A nanobody against Porphyromonas gulae ribonuclease H, one mutant at a time

The target is ribonuclease H from Porphyromonas gulae, possibly a single domain of it: MYIAFTDGSATTKGRKTGGAAYIILDKNKKVLYENSKGFVGTTNNRMEMLAIISAVAWIPKGNTIRVYTDSRYCIQMFTAETISKEAKNQDLIKLFHKVVRHKRIQFVWVKGHNGDKWNERADRLATTAHAKISRI

The binder is a nanobody of 114 residues, and the starting design reads: QVQLVESGGGLVQVGGSLRLSCVVSGSVPNIYSRGWYRQAPGKRREMVADITRRGIIIYAGSVKGRFTISRDNAKKTSYLQMNNVKPEDTGVYYCRLVSELEYWGQGTQVTVSS

The predicted pose of the binder on its target:
Amino acid sequence: MYIAFTDGSATTKGRKTGGAAYIILDKNKKVLYENSKGFVGTTNNRMEMLAIISAVAWIPKGNTIRVYTDSRYCIQMFTAETISKEAKNQDLIKLFHKVVRHKRIQFVWVKGHNGDKWNERADRLATTAHAKISRI
Amino acid sequence: QVQLVESGGGLVQVGGSLRLSCVVSGSVPNIYSRGWYRQAPGKRREMVADITRRGIIIYAGSVKGRFTISRDNAKKTSYLQMNNVKPEDTGVYYCRLVSELEYWGQGTQVTVSS
């Protein structure tokens, strides 16, 4: 069992910069890996989707990952039986289903800014990556 | 006729365990998901756990690894394993089945006592 905390954000103005981050833990809550990256030309929903996709991609096939997210949008889009042809972010939905092959996914929906130390750490990683790309 | 019947509710001590079962009678084609919801007195019904046709599981944050949803398609049954229960877990638990229509059970009372 792997555990992931993810976060993503973006601005709606200027270059539309954003950041995405994920933290991977083992079942005993030891940090195995963490990463973040800044982006331009993006949206909040895309950053949250990419954070989840990256966490799922990191784990080996045949394993289970439990993903903590405050994004009901991501949960809805990644778990929907069918997707409208007018739906946005279809490229990332397709990528999610590719990286999830031969893996087991559990989502845990959490409220944003809930005081959980792992959620706060993921937020700081995403915010730091966002700030770095904003200066470039 | 399609009916969902919950069982396994009752009184449980804080820190204890309880297993809820939900059996489908009748035939329902194209099941998209099976889930569990709960309602405490004076509160809205809230999602506890859901499992999609593809096997993706969704949990409410309030049950934080204490509850486990599972299913047995051969027995037409879904399960909610409740471990380390807390007073805030008290309420009526409803199973839900989503296809082209949405189906609900009548509910089973879970009461957590100290």

Ribonuclease H cuts the RNA strand of RNA–DNA hybrids. Every structure and every binding effect described here is computed; none has been measured. Residues are numbered sequentially along each chain as shown, not by an antibody numbering scheme.

The site on the target combines two kinds of surface. One is the edge of a strand, Ile105 to Trp109, which offers backbone groups for hydrogen bonding. The other is a patch of helix residues, including Ile75, Thr79, Phe96 and His97, with the acidic loop residue Glu81 close by.

In the starting model the nanobody meets this site mainly through CDR2. The backbones of binder residues Ile57, Tyr59 and Gly61 hydrogen-bond to the target strand, at Ile105, Phe107 and Trp109. Around that ladder, the side chain of Ile56 rests against Phe96 and Phe107, Ile58 against Ile75 and Thr79, and Thr52 against Thr79. Arg53 forms a salt bridge with Glu81, and Arg54 hydrogen-bonds to His97. Outside CDR2, Tyr32 in CDR1 touches Glu81, and the framework residue Lys64 pairs with Asp116. Each mutant below is compared with the parent sequence, meaning the best design up to that point.

Mutant 1. The mutations are Arg53→Tyr and Tyr59→Leu, both in CDR2. Together they are predicted to diminish binding greatly, so the parent sequence stays as it is. In the parent, Arg53 pairs with the target's Glu81, while Tyr59 lies against Val108 and its backbone hydrogen-bonds to Phe107 and Trp109. The mutant's placement on the target is too uncertain to say which contacts survive. One likely factor is charge: tyrosine is neutral and cannot replace arginine's salt bridge to Glu81. The share owed to Leu59 cannot be separated.

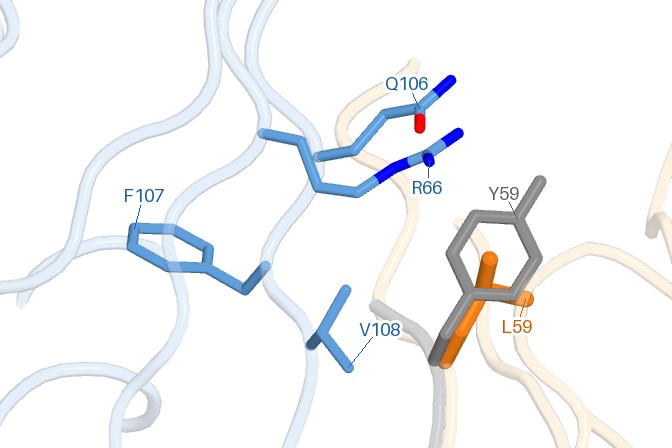
Tyr59→Leu, with the old side chain in gray, the new one in orange and target residues Arg66, Gln106, Phe107 and Val108 in blue. Dashes in these pictures mark polar contacts in a single prediction; the description keeps to bonds found in a majority of the models.

Mutant 2. Three neighboring CDR2 residues change: Ile56→Glu, Ile57→Val and Tyr59→Ser. Binding is predicted to diminish greatly, and none of the three is kept. In the parent, Ile56 sits against the target's Phe96 and Phe107, Ile57 touches Gln106 while its backbone bonds to the strand, and Tyr59 covers Val108. The model gives no reliable position for the mutant. A plausible reason is that Glu56 brings a negative charge to a spot lined by two aromatic rings, though the other two mutations may contribute as much.

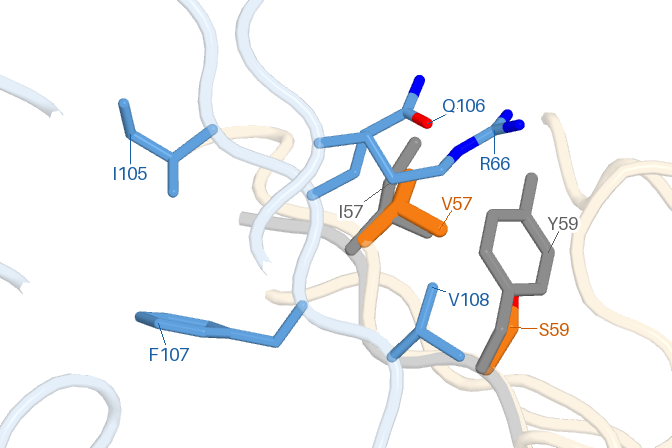
Tyr59→Ser and Ile57→Val, with the mutant laid onto the parent's pose near target residues Arg66, Ile105, Gln106, Phe107 and Val108.

Mutant 3. Here Ile57→Ser is paired with Ile58→Leu. The pair is predicted to diminish binding by a large margin, and the parent sequence is unchanged. Ile57 begins with its side chain on the target's Gln106 and its backbone bonded to Ile105 and Phe107; Ile58 begins against Ile75 and Thr79. Neither new side chain can be placed with confidence. Serine is much smaller than isoleucine, so lost contact at position 57 may be part of the cause, but the pair does not reveal which mutation matters more.

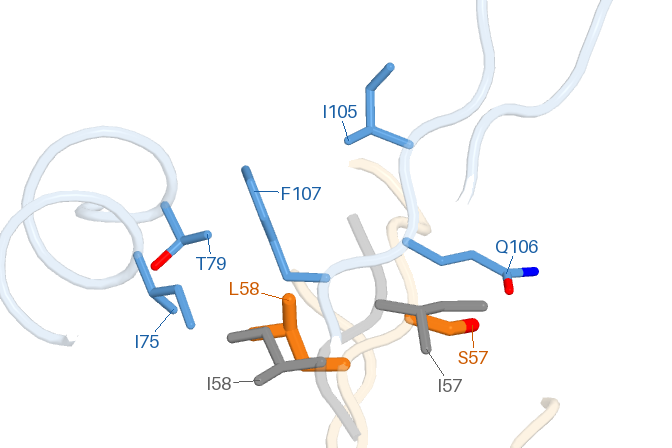
Ile58→Leu and Ile57→Ser, with the mutant laid onto the parent's pose near target residues Ile75, Thr79, Ile105, Gln106 and Phe107.

Mutant 4. The mutations are Thr52→Leu and Ile58→Thr. Again the predicted effect is a large loss of binding, and neither is carried forward. Both parent residues touch the target's Thr79, and Ile58 also reaches Ile75. The contacts of the mutant remain unresolved. Threonine is smaller and more polar than isoleucine, which probably suits the greasy side chain of Ile75 less well; the effect of Leu52 on its own is unknown.

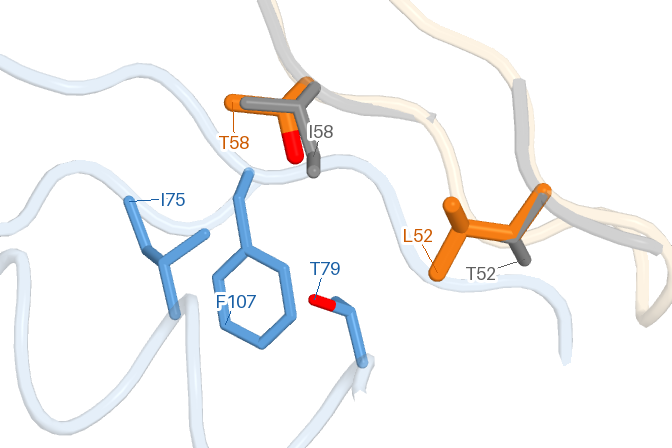
Ile58→Thr and Thr52→Leu, with the mutant laid onto the parent's pose near target residues Ile75, Thr79 and Phe107.

Mutant 5. A single mutation, Thr52→Lys, is tested at the same CDR2 position. It is predicted to boost binding, and Lys52 joins the parent sequence. The new side chain still lies against the target's Thr79, as threonine did, while the hydrogen bond from the binder's Arg54 to His97 disappears from the model. Lysine's long chain may cover Thr79 while leaving its charged end in water, but the listed contacts alone do not account for the gain.

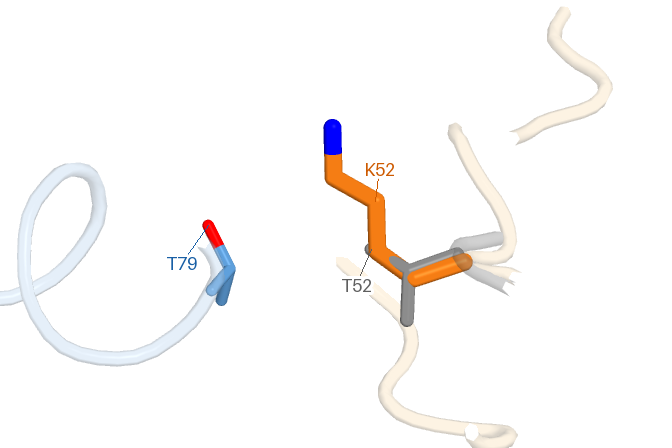
Thr52→Lys beside target residue Thr79.

Mutant 6. Ile58→Tyr is made alone. Binding is predicted to diminish greatly, so Ile58 stays. In the parent this CDR2 side chain fits against Ile75 and Thr79 of the target. No trustworthy arrangement emerges for Tyr58. Because nothing else changes, the loss belongs to this mutation, and the likely reason is size: tyrosine is considerably bulkier than isoleucine.

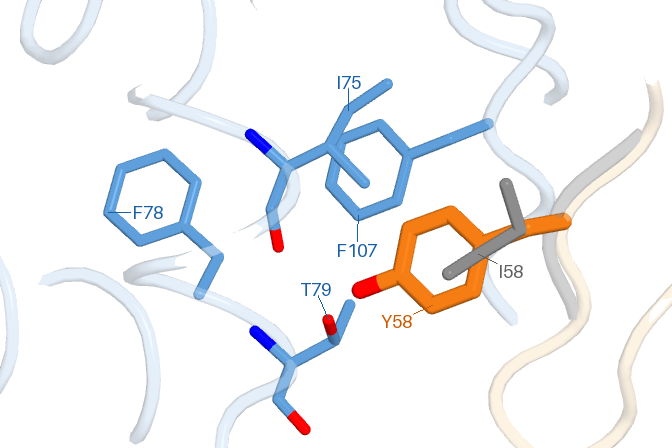
Ile58→Tyr, with the mutant laid onto the parent's pose near target residues Ile75, Phe78, Thr79 and Phe107.

Mutant 7. Ile57→Leu and Ile58→Met exchange two hydrophobic residues for two others. The predicted result is a large drop in binding, and both isoleucines remain. They start from the contacts already described, Ile57 on the target's Gln106 and Ile58 on Ile75 and Thr79, and the mutant's own contacts cannot be assigned. Since all four side chains are nonpolar, hydrophobicity by itself seems not to be enough here; shape may matter too.

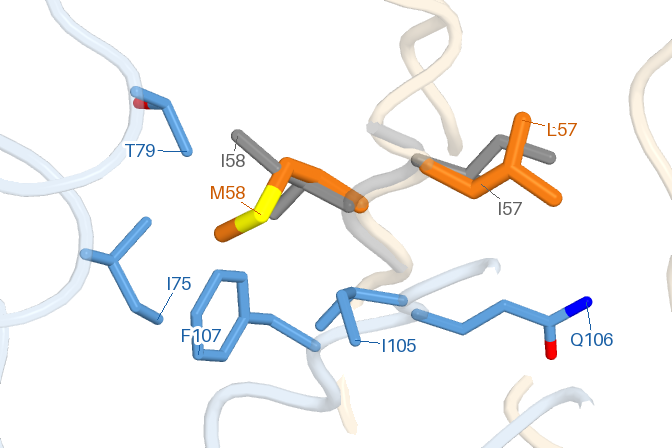
Ile58→Met and Ile57→Leu, with the mutant laid onto the parent's pose near target residues Ile75, Thr79, Ile105, Gln106 and Phe107.

Mutant 8. Attention moves to CDR3 with Glu100→Leu. This mutation is predicted to diminish binding, and Glu100 is retained. Neither the old side chain nor the new one makes a lasting contact with the target, so the contacts leave the loss unexplained.

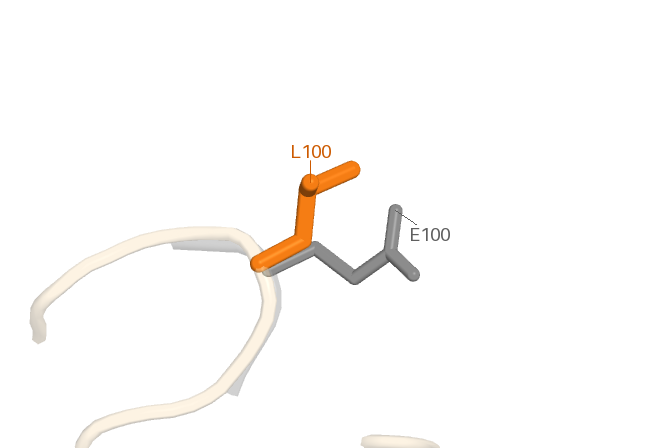
Glu100→Leu in CDR3, with no target residue close enough to be drawn.

Mutant 9. Three mutations come together: Tyr32→Gln in CDR1, and Arg53→Trp and Arg54→His in CDR2. They are predicted to diminish binding greatly, and the parent sequence stands. There, Tyr32 and Arg53 both engage the target's Glu81, the first by contact and the second by a salt bridge, while Arg54 has only a marginal touch on His97. The mutant's interface is not modelled reliably. Replacing Arg53 with neutral tryptophan removes the charge that pairs with Glu81, a probable contributor, though not one this mutant isolates.

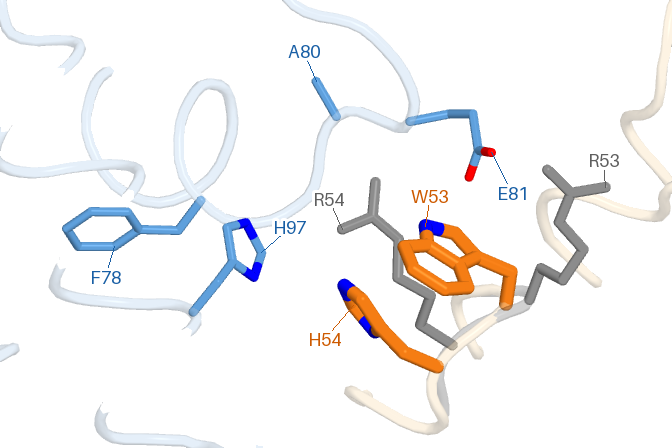
Arg53→Trp and Arg54→His near target residues Phe78, Ala80, Glu81 and His97.

Mutant 10. This mutant carries Lys52→Thr, which restores the starting residue, along with Arg54→Lys and Ile58→Lys. Binding is predicted to diminish, and all three mutations are dropped. The nanobody settles in a different pose, in which none of the three new side chains holds a stable contact with the target. Gone are the contacts of Lys52 with Thr79 and of Ile58 with Ile75 and Thr79. A charged lysine is probably a poor replacement for isoleucine beside Ile75, but the shifted pose reflects all three mutations.

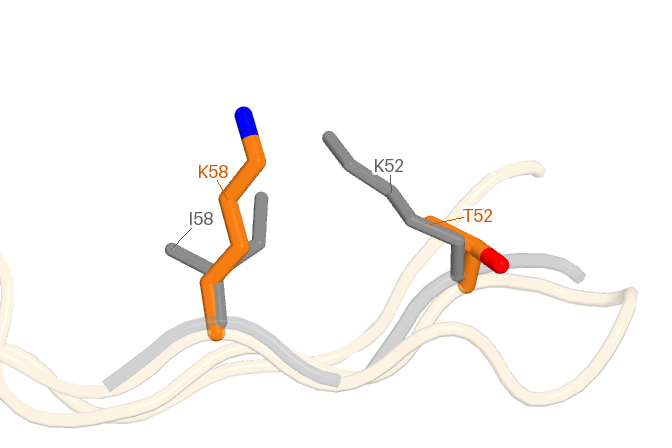
Ile58→Lys and Lys52→Thr, with the parent laid onto the mutant's new pose and no target residue close enough to be drawn.

Mutant 11. Ile56→Phe in CDR2 is combined with Glu100→Gly in CDR3. The pair is predicted to boost binding, and both mutations enter the parent sequence. Ile56 had touched the target's Thr79, Phe96 and Phe107; Phe56 touches Thr79, Phe96, His97, Val100 and Ile105. Arg54 regains its hydrogen bond to His97, and Tyr59 now meets Gln106. The larger aromatic side chain likely fills this hydrophobic area better. Gly100 makes no lasting contact, yet its share in the gain remains open.

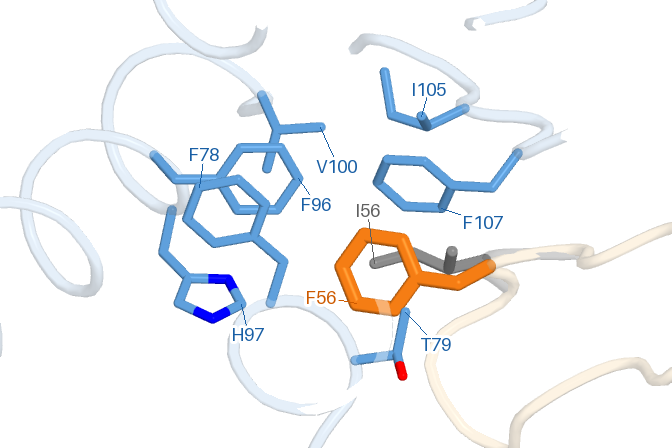
Ile56→Phe near target residues Phe78, Thr79, Phe96, His97, Val100, Ile105 and Phe107.

Mutant 12. Tyr32→His and Arg53→Tyr alter the two binder residues that meet Glu81. Together they are predicted to diminish binding, so Tyr32 and Arg53 are kept. This time the new contacts are visible: His32 hydrogen-bonds to Glu81, and Tyr53 hydrogen-bonds to the backbone of the target's Ala80 while touching Ala80 and Glu81. What vanishes is the salt bridge from Arg53. The new hydrogen bonds apparently do not make up for that lost charge pairing.

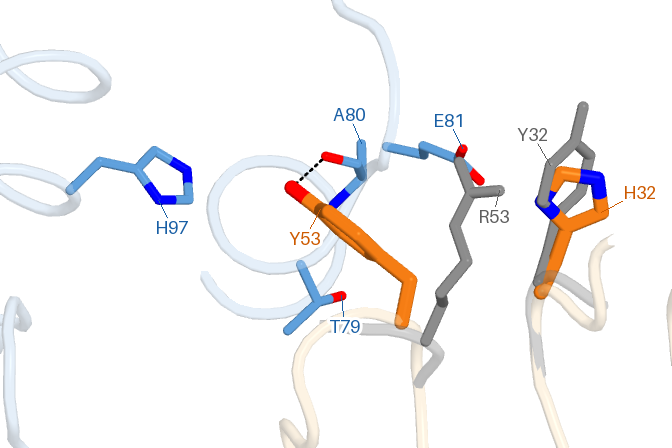
Arg53→Tyr and Tyr32→His near target residues Thr79, Ala80, Glu81 and His97.

Mutant 13. Phe56→Leu is a single mutation at a position already changed once. It is predicted to diminish binding greatly, and Phe56 remains. Leu56 keeps contact with the target's Thr79 and Ile105 but loses Phe96, His97 and Val100, and the neighboring Ile58 no longer touches Phe107. Leucine is hydrophobic but smaller and not aromatic, which probably explains its shorter reach across this patch.

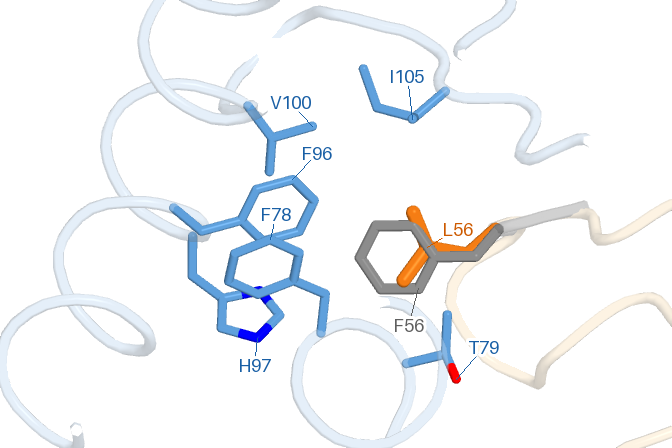
Phe56→Leu near target residues Phe78, Thr79, Phe96, His97, Val100 and Ile105.

Mutant 14. The mutations are Arg54→Gly and Tyr59→Ile. A large loss of binding is predicted, and both parent residues stay. Gly54 has no side chain with which to keep Arg54's hydrogen bond and contact with the target's His97, a likely part of the loss. Ile59 preserves the backbone hydrogen bonds to Phe107 and Trp109, but its side chain meets Val108 instead of Gln106. Tyr32 gains a hydrogen bond to the backbone of Thr79 and a contact with Ala80, while the binder's Lys64 comes near the target's Arg66, which has the same charge. The separate effects cannot be told apart.

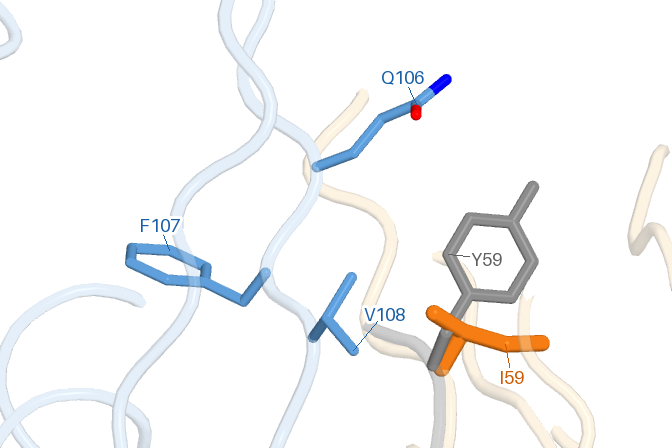
Tyr59→Ile near target residues Gln106, Phe107 and Val108.

Mutant 15. Ile57→Gln and Tyr59→Phe in CDR2 are joined by Gly100→Arg in CDR3. The trio is predicted to boost binding, and all three mutations are adopted. Gln57 keeps the backbone hydrogen bonds to the target's Ile105 and Phe107 and its contact with Gln106, and adds a hydrogen bond to Gln106. Phe59 retains every contact Tyr59 had. Arg100 finds no stable partner on the target. The polar match between Gln57 and Gln106 may help, but the gain belongs to the trio.

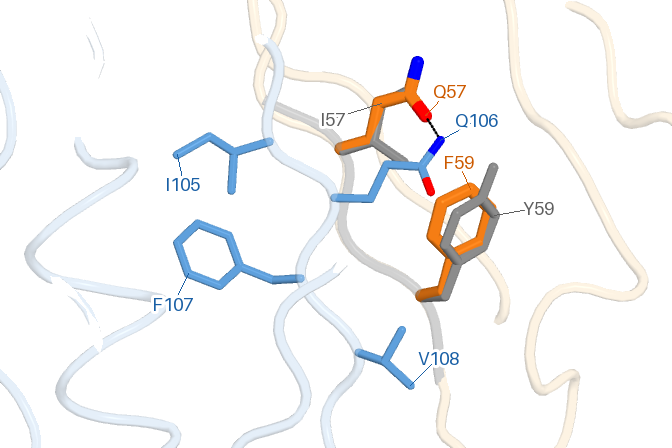
Tyr59→Phe and Ile57→Gln near target residues Ile105, Gln106, Phe107 and Val108.

This last mutant is the best design overall. It differs from the starting design by Thr52→Lys, Ile56→Phe, Ile57→Gln, Tyr59→Phe and Glu100→Arg, and is predicted to bind far more strongly, with a confidently modelled interface: QVQLVESGGGLVQVGGSLRLSCVVSGSVPNIYSRGWYRQAPGKRREMVADIKRRGFQIFAGSVKGRFTISRDNAKKTSYLQMNNVKPEDTGVYYCRLVSRLEYWGQGTQVTVSS

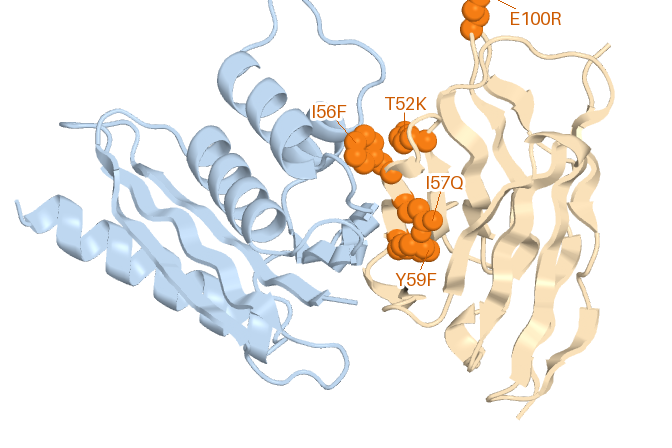
The whole final complex, with the target in pale blue, the binder in pale orange and the side chains that differ from the start shown as orange spheres.

What does this target want from a binder? The predictions favor a CDR2 whose backbone runs along the strand from Ile105 to Trp109, with binder residues 57, 59 and 61 supplying the hydrogen bonds. Around that core, position 56 favors a large aromatic side chain against Thr79, Phe96 and His97. Phenylalanine clearly outranks leucine there, and glutamate appears only in a mutant that fares badly.

Position 58 favors isoleucine against Ile75 and Thr79. Tyrosine fails there on its own, and leucine, methionine, threonine and lysine all occur in losing combinations. Position 59 seems to want an aromatic residue: phenylalanine is accepted in place of tyrosine, while leucine, isoleucine and serine appear only in losing combinations. Position 57 tolerates glutamine, which can pair with Gln106, whereas valine, serine and leucine have no success in company.

At the edge of the site, arginine at position 53 suits the acidic Glu81, and neutral tyrosine or tryptophan is best avoided, though neither was tested alone. Arginine at 54 is worth keeping near His97, and tyrosine at 32 near Glu81, with the same caution. Lysine is favored over threonine at 52. Position 100 affects the predictions without touching the target in any lasting way, so its preference for arginine or glycine over leucine or glutamate is a tentative lesson, one the contacts cannot explain.